Student: The target is an SCP2 domain-containing protein from Chloroflexota.

Target sequence: MPIYQSDSQLYASFQELFGIIERHDPKASDALLKASLAITFVCSAPAAAITINARKAPVQLLYGATNLQPTIEVGLTADTLHCLLLGEMRLSKAIGADLVTLKGPVWKTMSLADLFHYAQQFYPGVLQAHGLPTTCPGLSRE

Starting minibinder: SLKELIQELFSAIFYLYLYVKEEGGDEESLKKLKELMKAARNAKNPKELKKYFDKFKEFAKEIAEKHGDDYSEYIEKLIKKAEKEFKKNQ

Folding the sequences together gives this model.
Amino acid sequence: MPIYQSDSQLYASFQELFGIIERHDPKASDALLKASLAITFVCSAPAAAITINARKAPVQLLYGATNLQPTIEVGLTADTLHCLLLGEMRLSKAIGADLVTLKGPVWKTMSLADLFHYAQQFYPGVLQAHGLPTTCPGLSRE
Amino acid sequence: SLKELIQELFSAIFYLYLYVKEEGGDEESLKKLKELMKAARNAKNPKELKKYFDKFKEFAKEIAEKHGDDYSEYIEKLIKKAEKEFKKNQ
Repeated sequence: MPIYQSDSQLYASFQELFGIIERHDPKASDALLKASLAITFVCSAPAAAITINARKAPVQLLYGATNLQPTIEVGLTADTLHCLLLGEMRLSKAIGADLVTLKGPVWKTMSLADLFHYAQQFYPGVLQAHGLPTTCPGLSRE
Repeated sequence: SLKELIQELFSAIFYLYLYVKEEGGDEESLKKLKELMKAARNAKNPKELKKYFDKFKEFAKEIAEKHGDDYSEYIEKLIKKAEKEFKKNQ
């Protein structure tokens, strides 16, 4: 069963998460801004797209289709993104298990790993507020 | 092409680097992987690149030995993917 019933649930959760991260630790976006990085998460189940545009300050979030060409495109299910944002799955393991595909300069994915690390502190609270699961299904024994 | 092979090996080494870093790996291992990435990026011919690929496999196996079965499966997959690209571009 997919964790997110609609792209709107995912977008609302991510919007709140990123807002909290920006308020509590602006350094989370600093690496993205320094690298002039634009990242698009291309999600399935449900179909969704989230773009973090850090090419110029302030960081801009775009949802759905956009004309902006990303620096890195990340292909994954919404459930995989959920597990990564919770810190219940590591980016390297997701890549190795073919749960994540990457297009672009792979060496810039360290900034993405950092984002997931910052996110794990706040995402359980955001999920709880949105009535969404605070755990990653199927994670226990990896 | 040589450039494509360099990119594939560089990516494989970087994914191992990311893995070691995320698992809290030692600075010596991270330093060795950084050095191998630099060497691979500067490879001038397929023979030199194959040497670095062989070093990558050796080092990856050492890391897998330290970290158990989950690491072995991940690292084996990474090696197989890189080998496939080397065959394709020979």

All structures and binding outcomes here come from computation rather than experiment.

Is F10L likely to hurt the interaction with the target?

Tutor: No, predicted binding stays about the same, so the starting design is kept. The binder's Phe10, in helix 1, rests against the target's Trp107, and the smaller leucine does too. Elsewhere, binder Gln7 reaches that tryptophan while binder Lys21 leaves target Met110. An aromatic ring seems unnecessary at position 10.

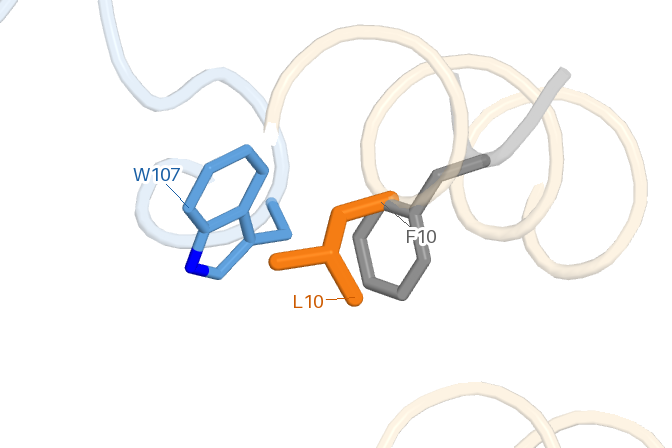
F10L beside target Trp107, with the old side chain in gray, the new one in orange and the target in blue. Only one of the repeated predictions is pictured each time, with dashes for its possible hydrogen bonds; the discussion ignores those that don't recur across predictions.

Student: For L18T, which way does binding move, if at all?

Tutor: Sharply downward, in the prediction. The binder's Leu18, also in helix 1, nestles against Leu91, Ser92 and Met110 of the target. With threonine, the binder cannot be placed reliably, so there are no new contacts to compare. A shorter, more polar side chain probably cannot cover this largely hydrophobic patch.

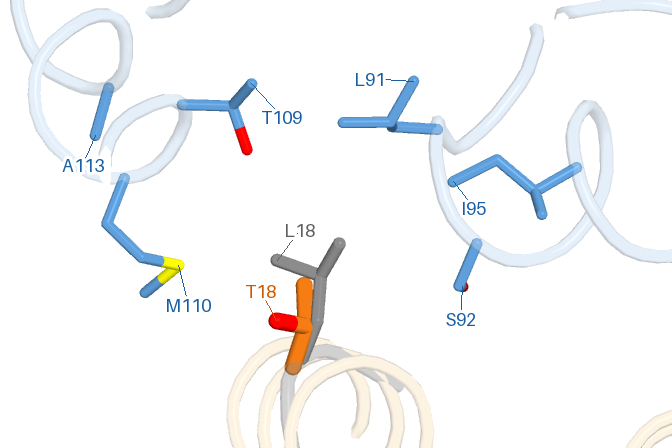
L18T with target Leu91, Ser92, Met110 and their neighbors.

Student: Does the F10K mutant retain less affinity than the starting design?

Tutor: No, it is predicted to hold more, and it becomes the best design so far. Lysine lies against target Trp107 as phenylalanine does, and binder Gln7 joins it there. Leucine gives those contacts too, so they don't explain the gain. One possibility is that lysine's positive charge interacts favorably with the tryptophan ring.

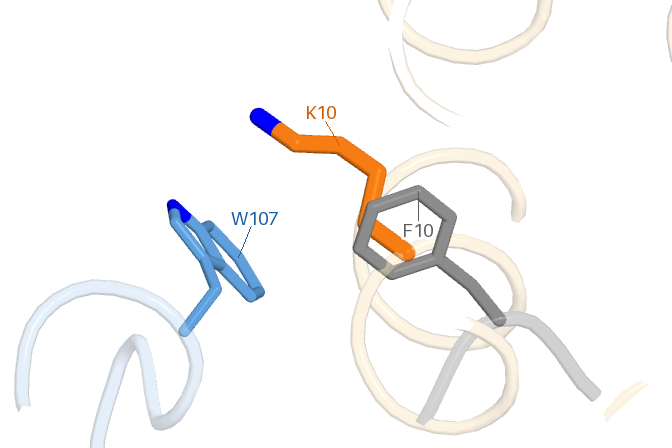
F10K beside target Trp107.

Student: Would adding Q7Y harm the interaction?

Tutor: No, it is expected to help, and it is carried forward with F10K. In helix 1, the binder's Gln7 touches only target Trp107. Tyrosine keeps that contact, settles against target Gly104 and hydrogen-bonds to its backbone. Glycine leaves the backbone of this loop accessible, which plausibly suits a flat ring tipped with a hydroxyl.

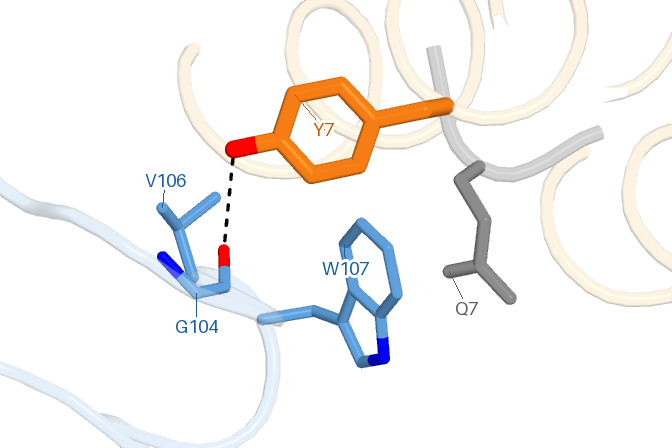
Q7Y with target Gly104, Val106 and Trp107.

Student: In which direction, if any, does K77L shift binding?

Tutor: Downward: modelled binding weakens, so lysine stays. The binder's Lys77 reaches from helix 4 to hydrogen-bond with the backbone of target Gly96. Leucine's side chain has no donor and finds no lasting contact with the target, which probably accounts for the loss.

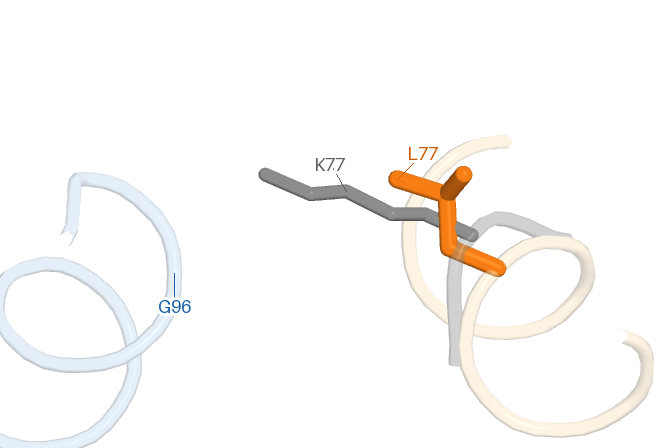
K77L near target Gly96.

Student: Does F14N have less affinity than the best design so far?

Tutor: Yes, far less, as computed. The binder's Phe14, midway along helix 1, sits among the target's Val106, Trp107 and Met110. Asparagine still touches the latter two, and hydrogen-bonds to target Thr109 and the backbones of Val106 and Met110. Nearby contacts rearrange: binder Tyr15 loses target Val106, for example, and binder Lys21 trades Met110 for target Ala113 and a salt bridge with Asp114. The new polar bonds apparently cannot replace a ring buried against hydrophobic side chains.

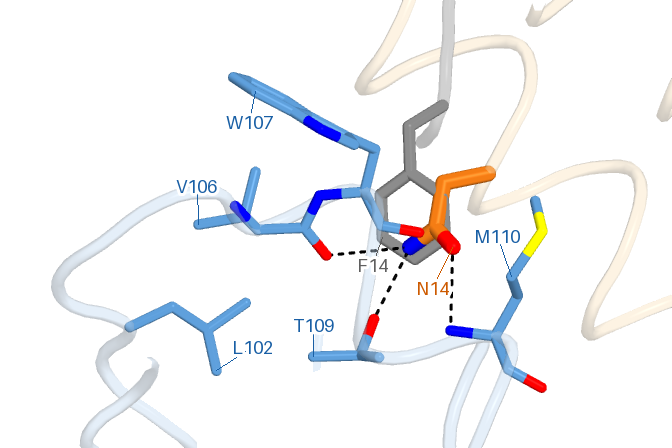
F14N among target Val106, Trp107, Thr109 and Met110.

Student: Is F14G likely to weaken the interaction?

Tutor: Yes, predicted binding falls, though less than with asparagine, and Phe14 stays. Glycine only grazes target Trp107 and Met110. Binder Tyr15 moves from target Val106 to Ser92, and binder Lys21 loses Met110. Both substitutions remove the ring, but asparagine may pay an extra price for taking a polar group out of water.

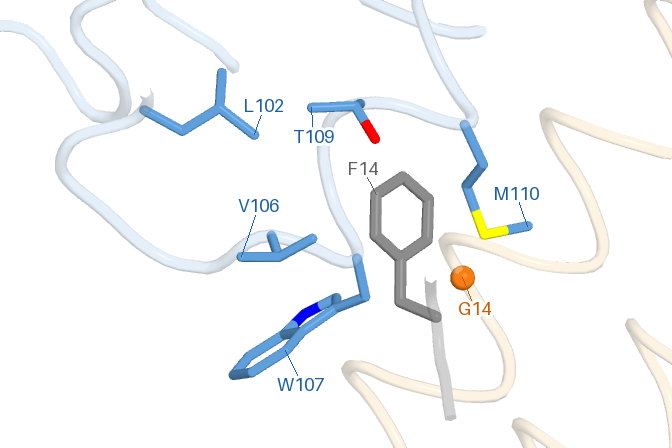
F14G among target Val106, Trp107, Thr109 and Met110.

Student: What is the direction of any change with Y15W?

Tutor: Steeply downward, by the prediction. The binder's Tyr15, in helix 1, leans on target Ile95 and Val106. Tryptophan keeps only Ile95, while binder Tyr19 picks up target Lys93. Such modest changes hardly explain so large a drop, though the bulkier ring may be difficult to accommodate.

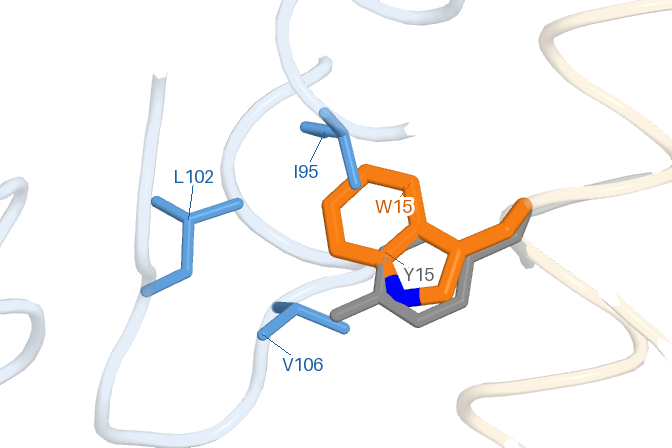
Y15W with target Ile95, Leu102 and Val106.

Student: Does the K10L mutant retain less affinity than the best design so far?

Tutor: Yes, it is expected to retain less, so the binder keeps Lys10. Either side chain touches target Trp107, but with leucine, binder Lys21 again loses target Met110. This agrees with the earlier mutants: leucine and phenylalanine perform alike here, and lysine seems to offer something beyond hydrophobic contact.

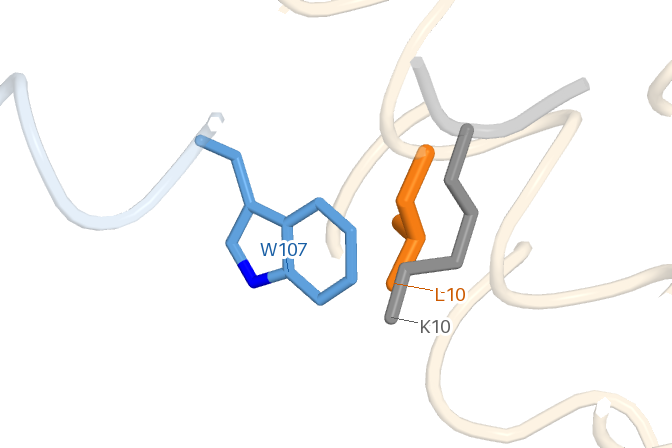
K10L beside target Trp107.

Student: Should I expect E22D to hurt the interaction?

Tutor: Yes, the predicted damage is large. The binder's Glu22, late in helix 1, lies against target Arg90 and Leu91. It hydrogen-bonds to the backbones of Leu91 and Ser92, to the Ser92 side chain and, through its own backbone, to Arg90. Aspartate keeps the bonds to Arg90 and Ser92 but loses Leu91 altogether. Elsewhere, binder Tyr7 gains target Pro105 and binder Lys21 loses Met110. Since the charge is unchanged, the shorter reach is the likely cause.

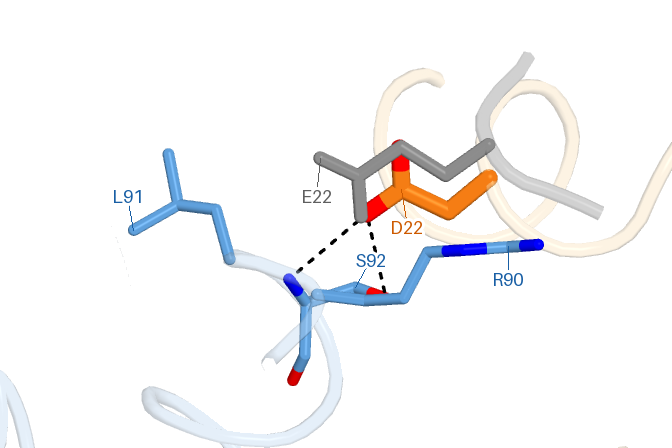
E22D with target Arg90, Leu91 and Ser92.

Student: Does Y74F move binding up or down?

Tutor: Neither: computed binding is about level, and the substitution is not adopted. The binder's Tyr74, in helix 4, only brushes target Ser92 and Gly96, while phenylalanine rests against Gly96. The hydroxyl appears to contribute little.

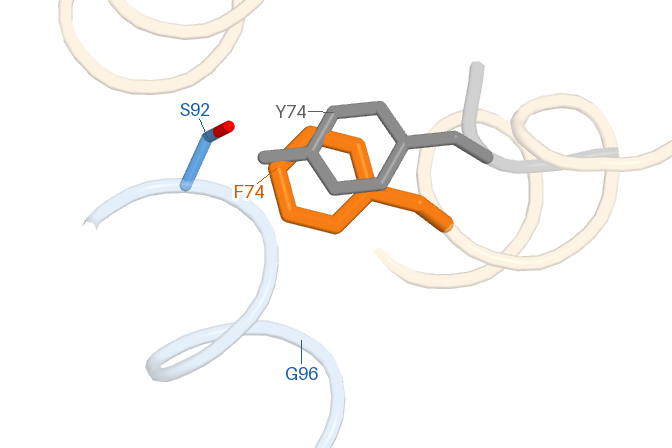
Y74F near target Ser92 and Gly96.

Student: Is affinity lower with E23I than in the best design so far?

Tutor: Yes, it is predicted to be much lower. The binder's Glu23, in helix 1, forms a salt bridge with target Lys93, whereas isoleucine merely skims target Arg90. The binder also shifts on the target: its Tyr19 leaves Ser92, and its Glu22 loses the backbone hydrogen bond to Arg90. The salt bridge may help hold this end of the helix in place.

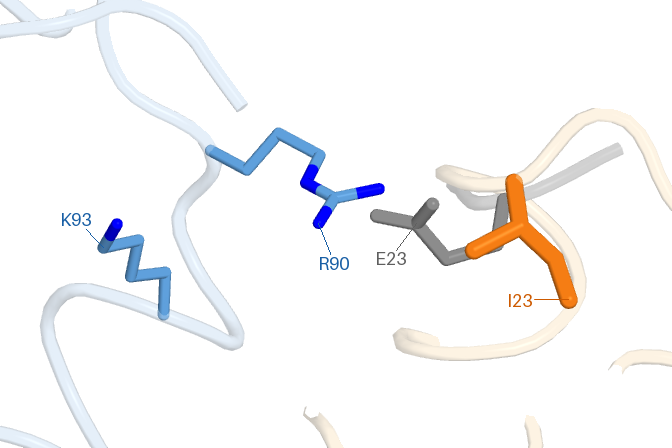
E23I with target Arg90 and Lys93.

Student: Is E22Q likely to impair the interaction?

Tutor: Yes, modelled binding declines, though less than with aspartate. Glutamine matches the length of the binder's Glu22 and preserves its hydrogen bonds, but leans on target Ser92 instead of Leu91. Binder Glu23 also gains contacts with target Ser92 and Lys93. Reach and charge both seem to matter, since a neutral amide generally accepts weaker hydrogen bonds than a carboxylate and cannot complement the charge of target Arg90.

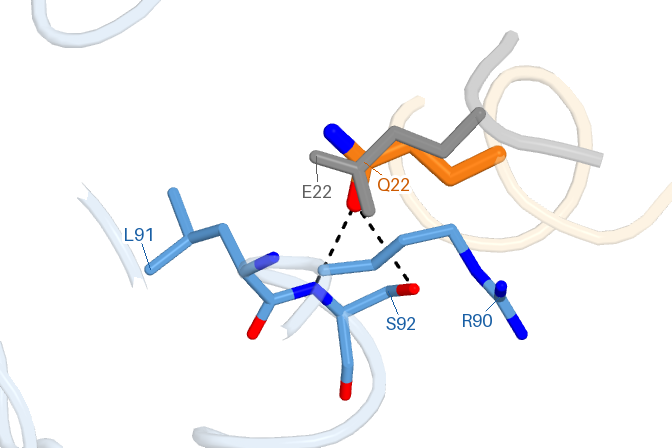
E22Q with target Arg90, Leu91 and Ser92.

Student: For E23R, which way does binding go?

Tutor: Far downward, according to the prediction, so the binder keeps Glu23. The salt bridge with target Lys93 disappears, and the new arginine puts a positive charge near target Arg90. Repulsion may contribute, but neutral isoleucine also fares badly, which suggests that losing the negative charge is costly in itself.

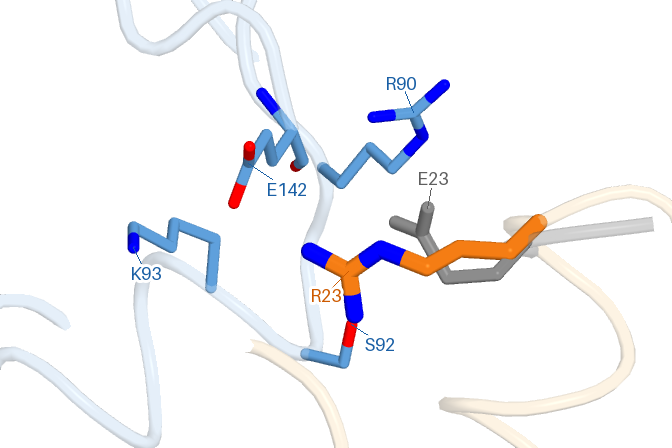
E23R with target Arg90, Ser92, Lys93 and Glu142.

Student: Does Y15K leave less affinity than the best design so far has?

Tutor: No, predicted affinity is about the same, and the binder keeps Tyr15. Lysine holds on to target Ile95 but loses Val106, while binder Lys81 gains a salt bridge with target Asp98 that may compensate. Tryptophan also loses Val106 and fares far worse, so that contact is unlikely to be decisive. A slender, flexible chain may fit where a double ring does not.

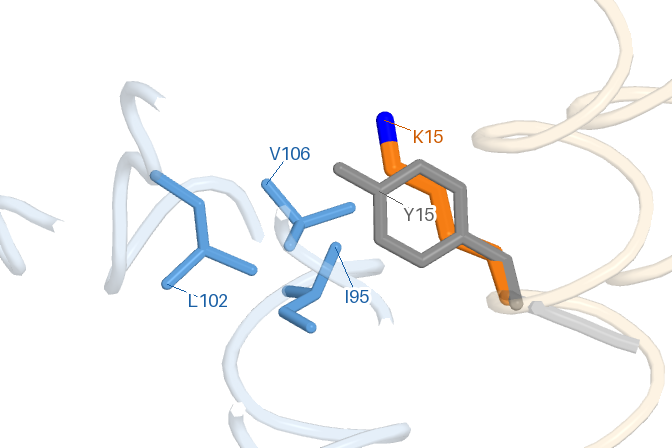
Y15K with target Ile95, Leu102 and Val106.

Student: Would Y7K hurt the interaction?

Tutor: Yes, it is expected to, so tyrosine stays. Lysine gives up the binder's hydrogen bond and packing with target Gly104, and scarcely reaches Trp107. What helps at position 10 does not transfer to position 7, probably because the side chain approaches the tryptophan from a different place.

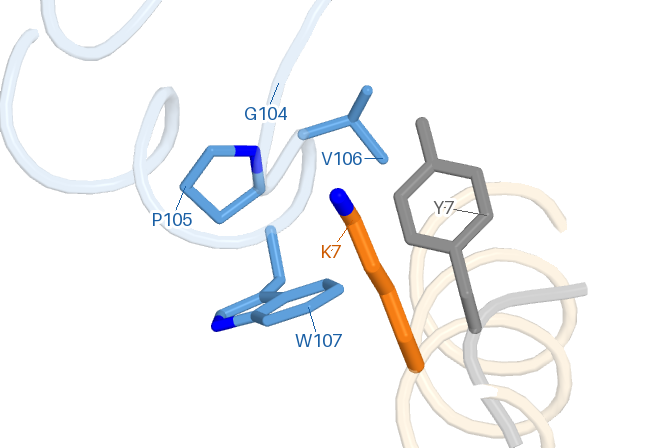
Y7K with target Gly104, Pro105, Val106 and Trp107.

Student: In which direction, if any, does M37F change binding?

Tutor: Upward: predicted binding improves, and the substitution is kept. The binder's Met37, in helix 2, makes only glancing contact with target Trp107, whereas phenylalanine sits against it. The rigid ring plausibly helps enclose a tryptophan already flanked by the binder's Tyr7, Lys10 and Phe14.

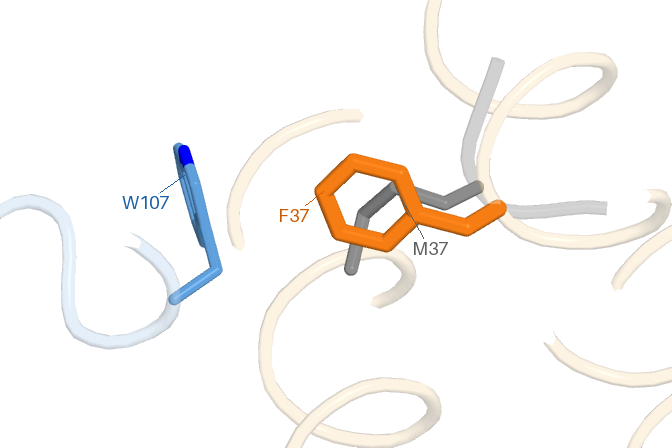
M37F beside target Trp107.

Student: Which design is best overall?

Tutor: The one carrying Q7Y/F10K/M37F. It is predicted to bind far better than the starting design, and its interface is modelled with confidence.

Final sequence: SLKELIYELKSAIFYLYLYVKEEGGDEESLKKLKELFKAARNAKNPKELKKYFDKFKEFAKEIAEKHGDDYSEYIEKLIKKAEKEFKKNQ

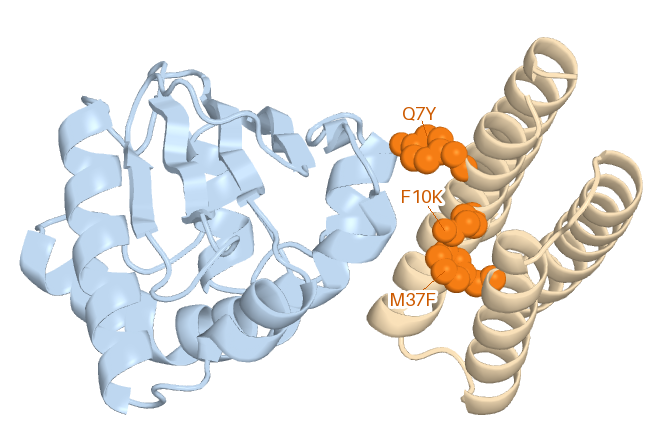
The whole final complex, with the target in pale blue, the binder in pale orange and the Q7Y/F10K/M37F side chains as orange spheres.

Student: What does this target want from a binder?

Tutor: The predictions favor an interface carried mainly by the binder's helix 1. At its center they favor large hydrophobic side chains: Phe14 against the target's Val106, Trp107 and Met110, and Leu18 against its Leu91 and Ser92. They also reward surrounding target Trp107 with the binder's Lys10, Phe37 and Tyr7, the last of which bonds to the backbone of target Gly104.

Facing the target's stretch from Arg90 to Lys93, they favor glutamates. Binder position 22 appears to need both length and negative charge, and position 23 an acidic side chain for the basic residues opposite. From helix 4, the binder's Lys77 is preferred over leucine, probably as a hydrogen-bond donor.

There is some freedom at binder position 74, which accepts phenylalanine, and at 15, which accepts lysine. The predictions argue against small or polar residues at 14 and 18, tryptophan at 15, lysine at 7, a shortened or neutral side chain at 22, and a hydrophobic or positive one at 23.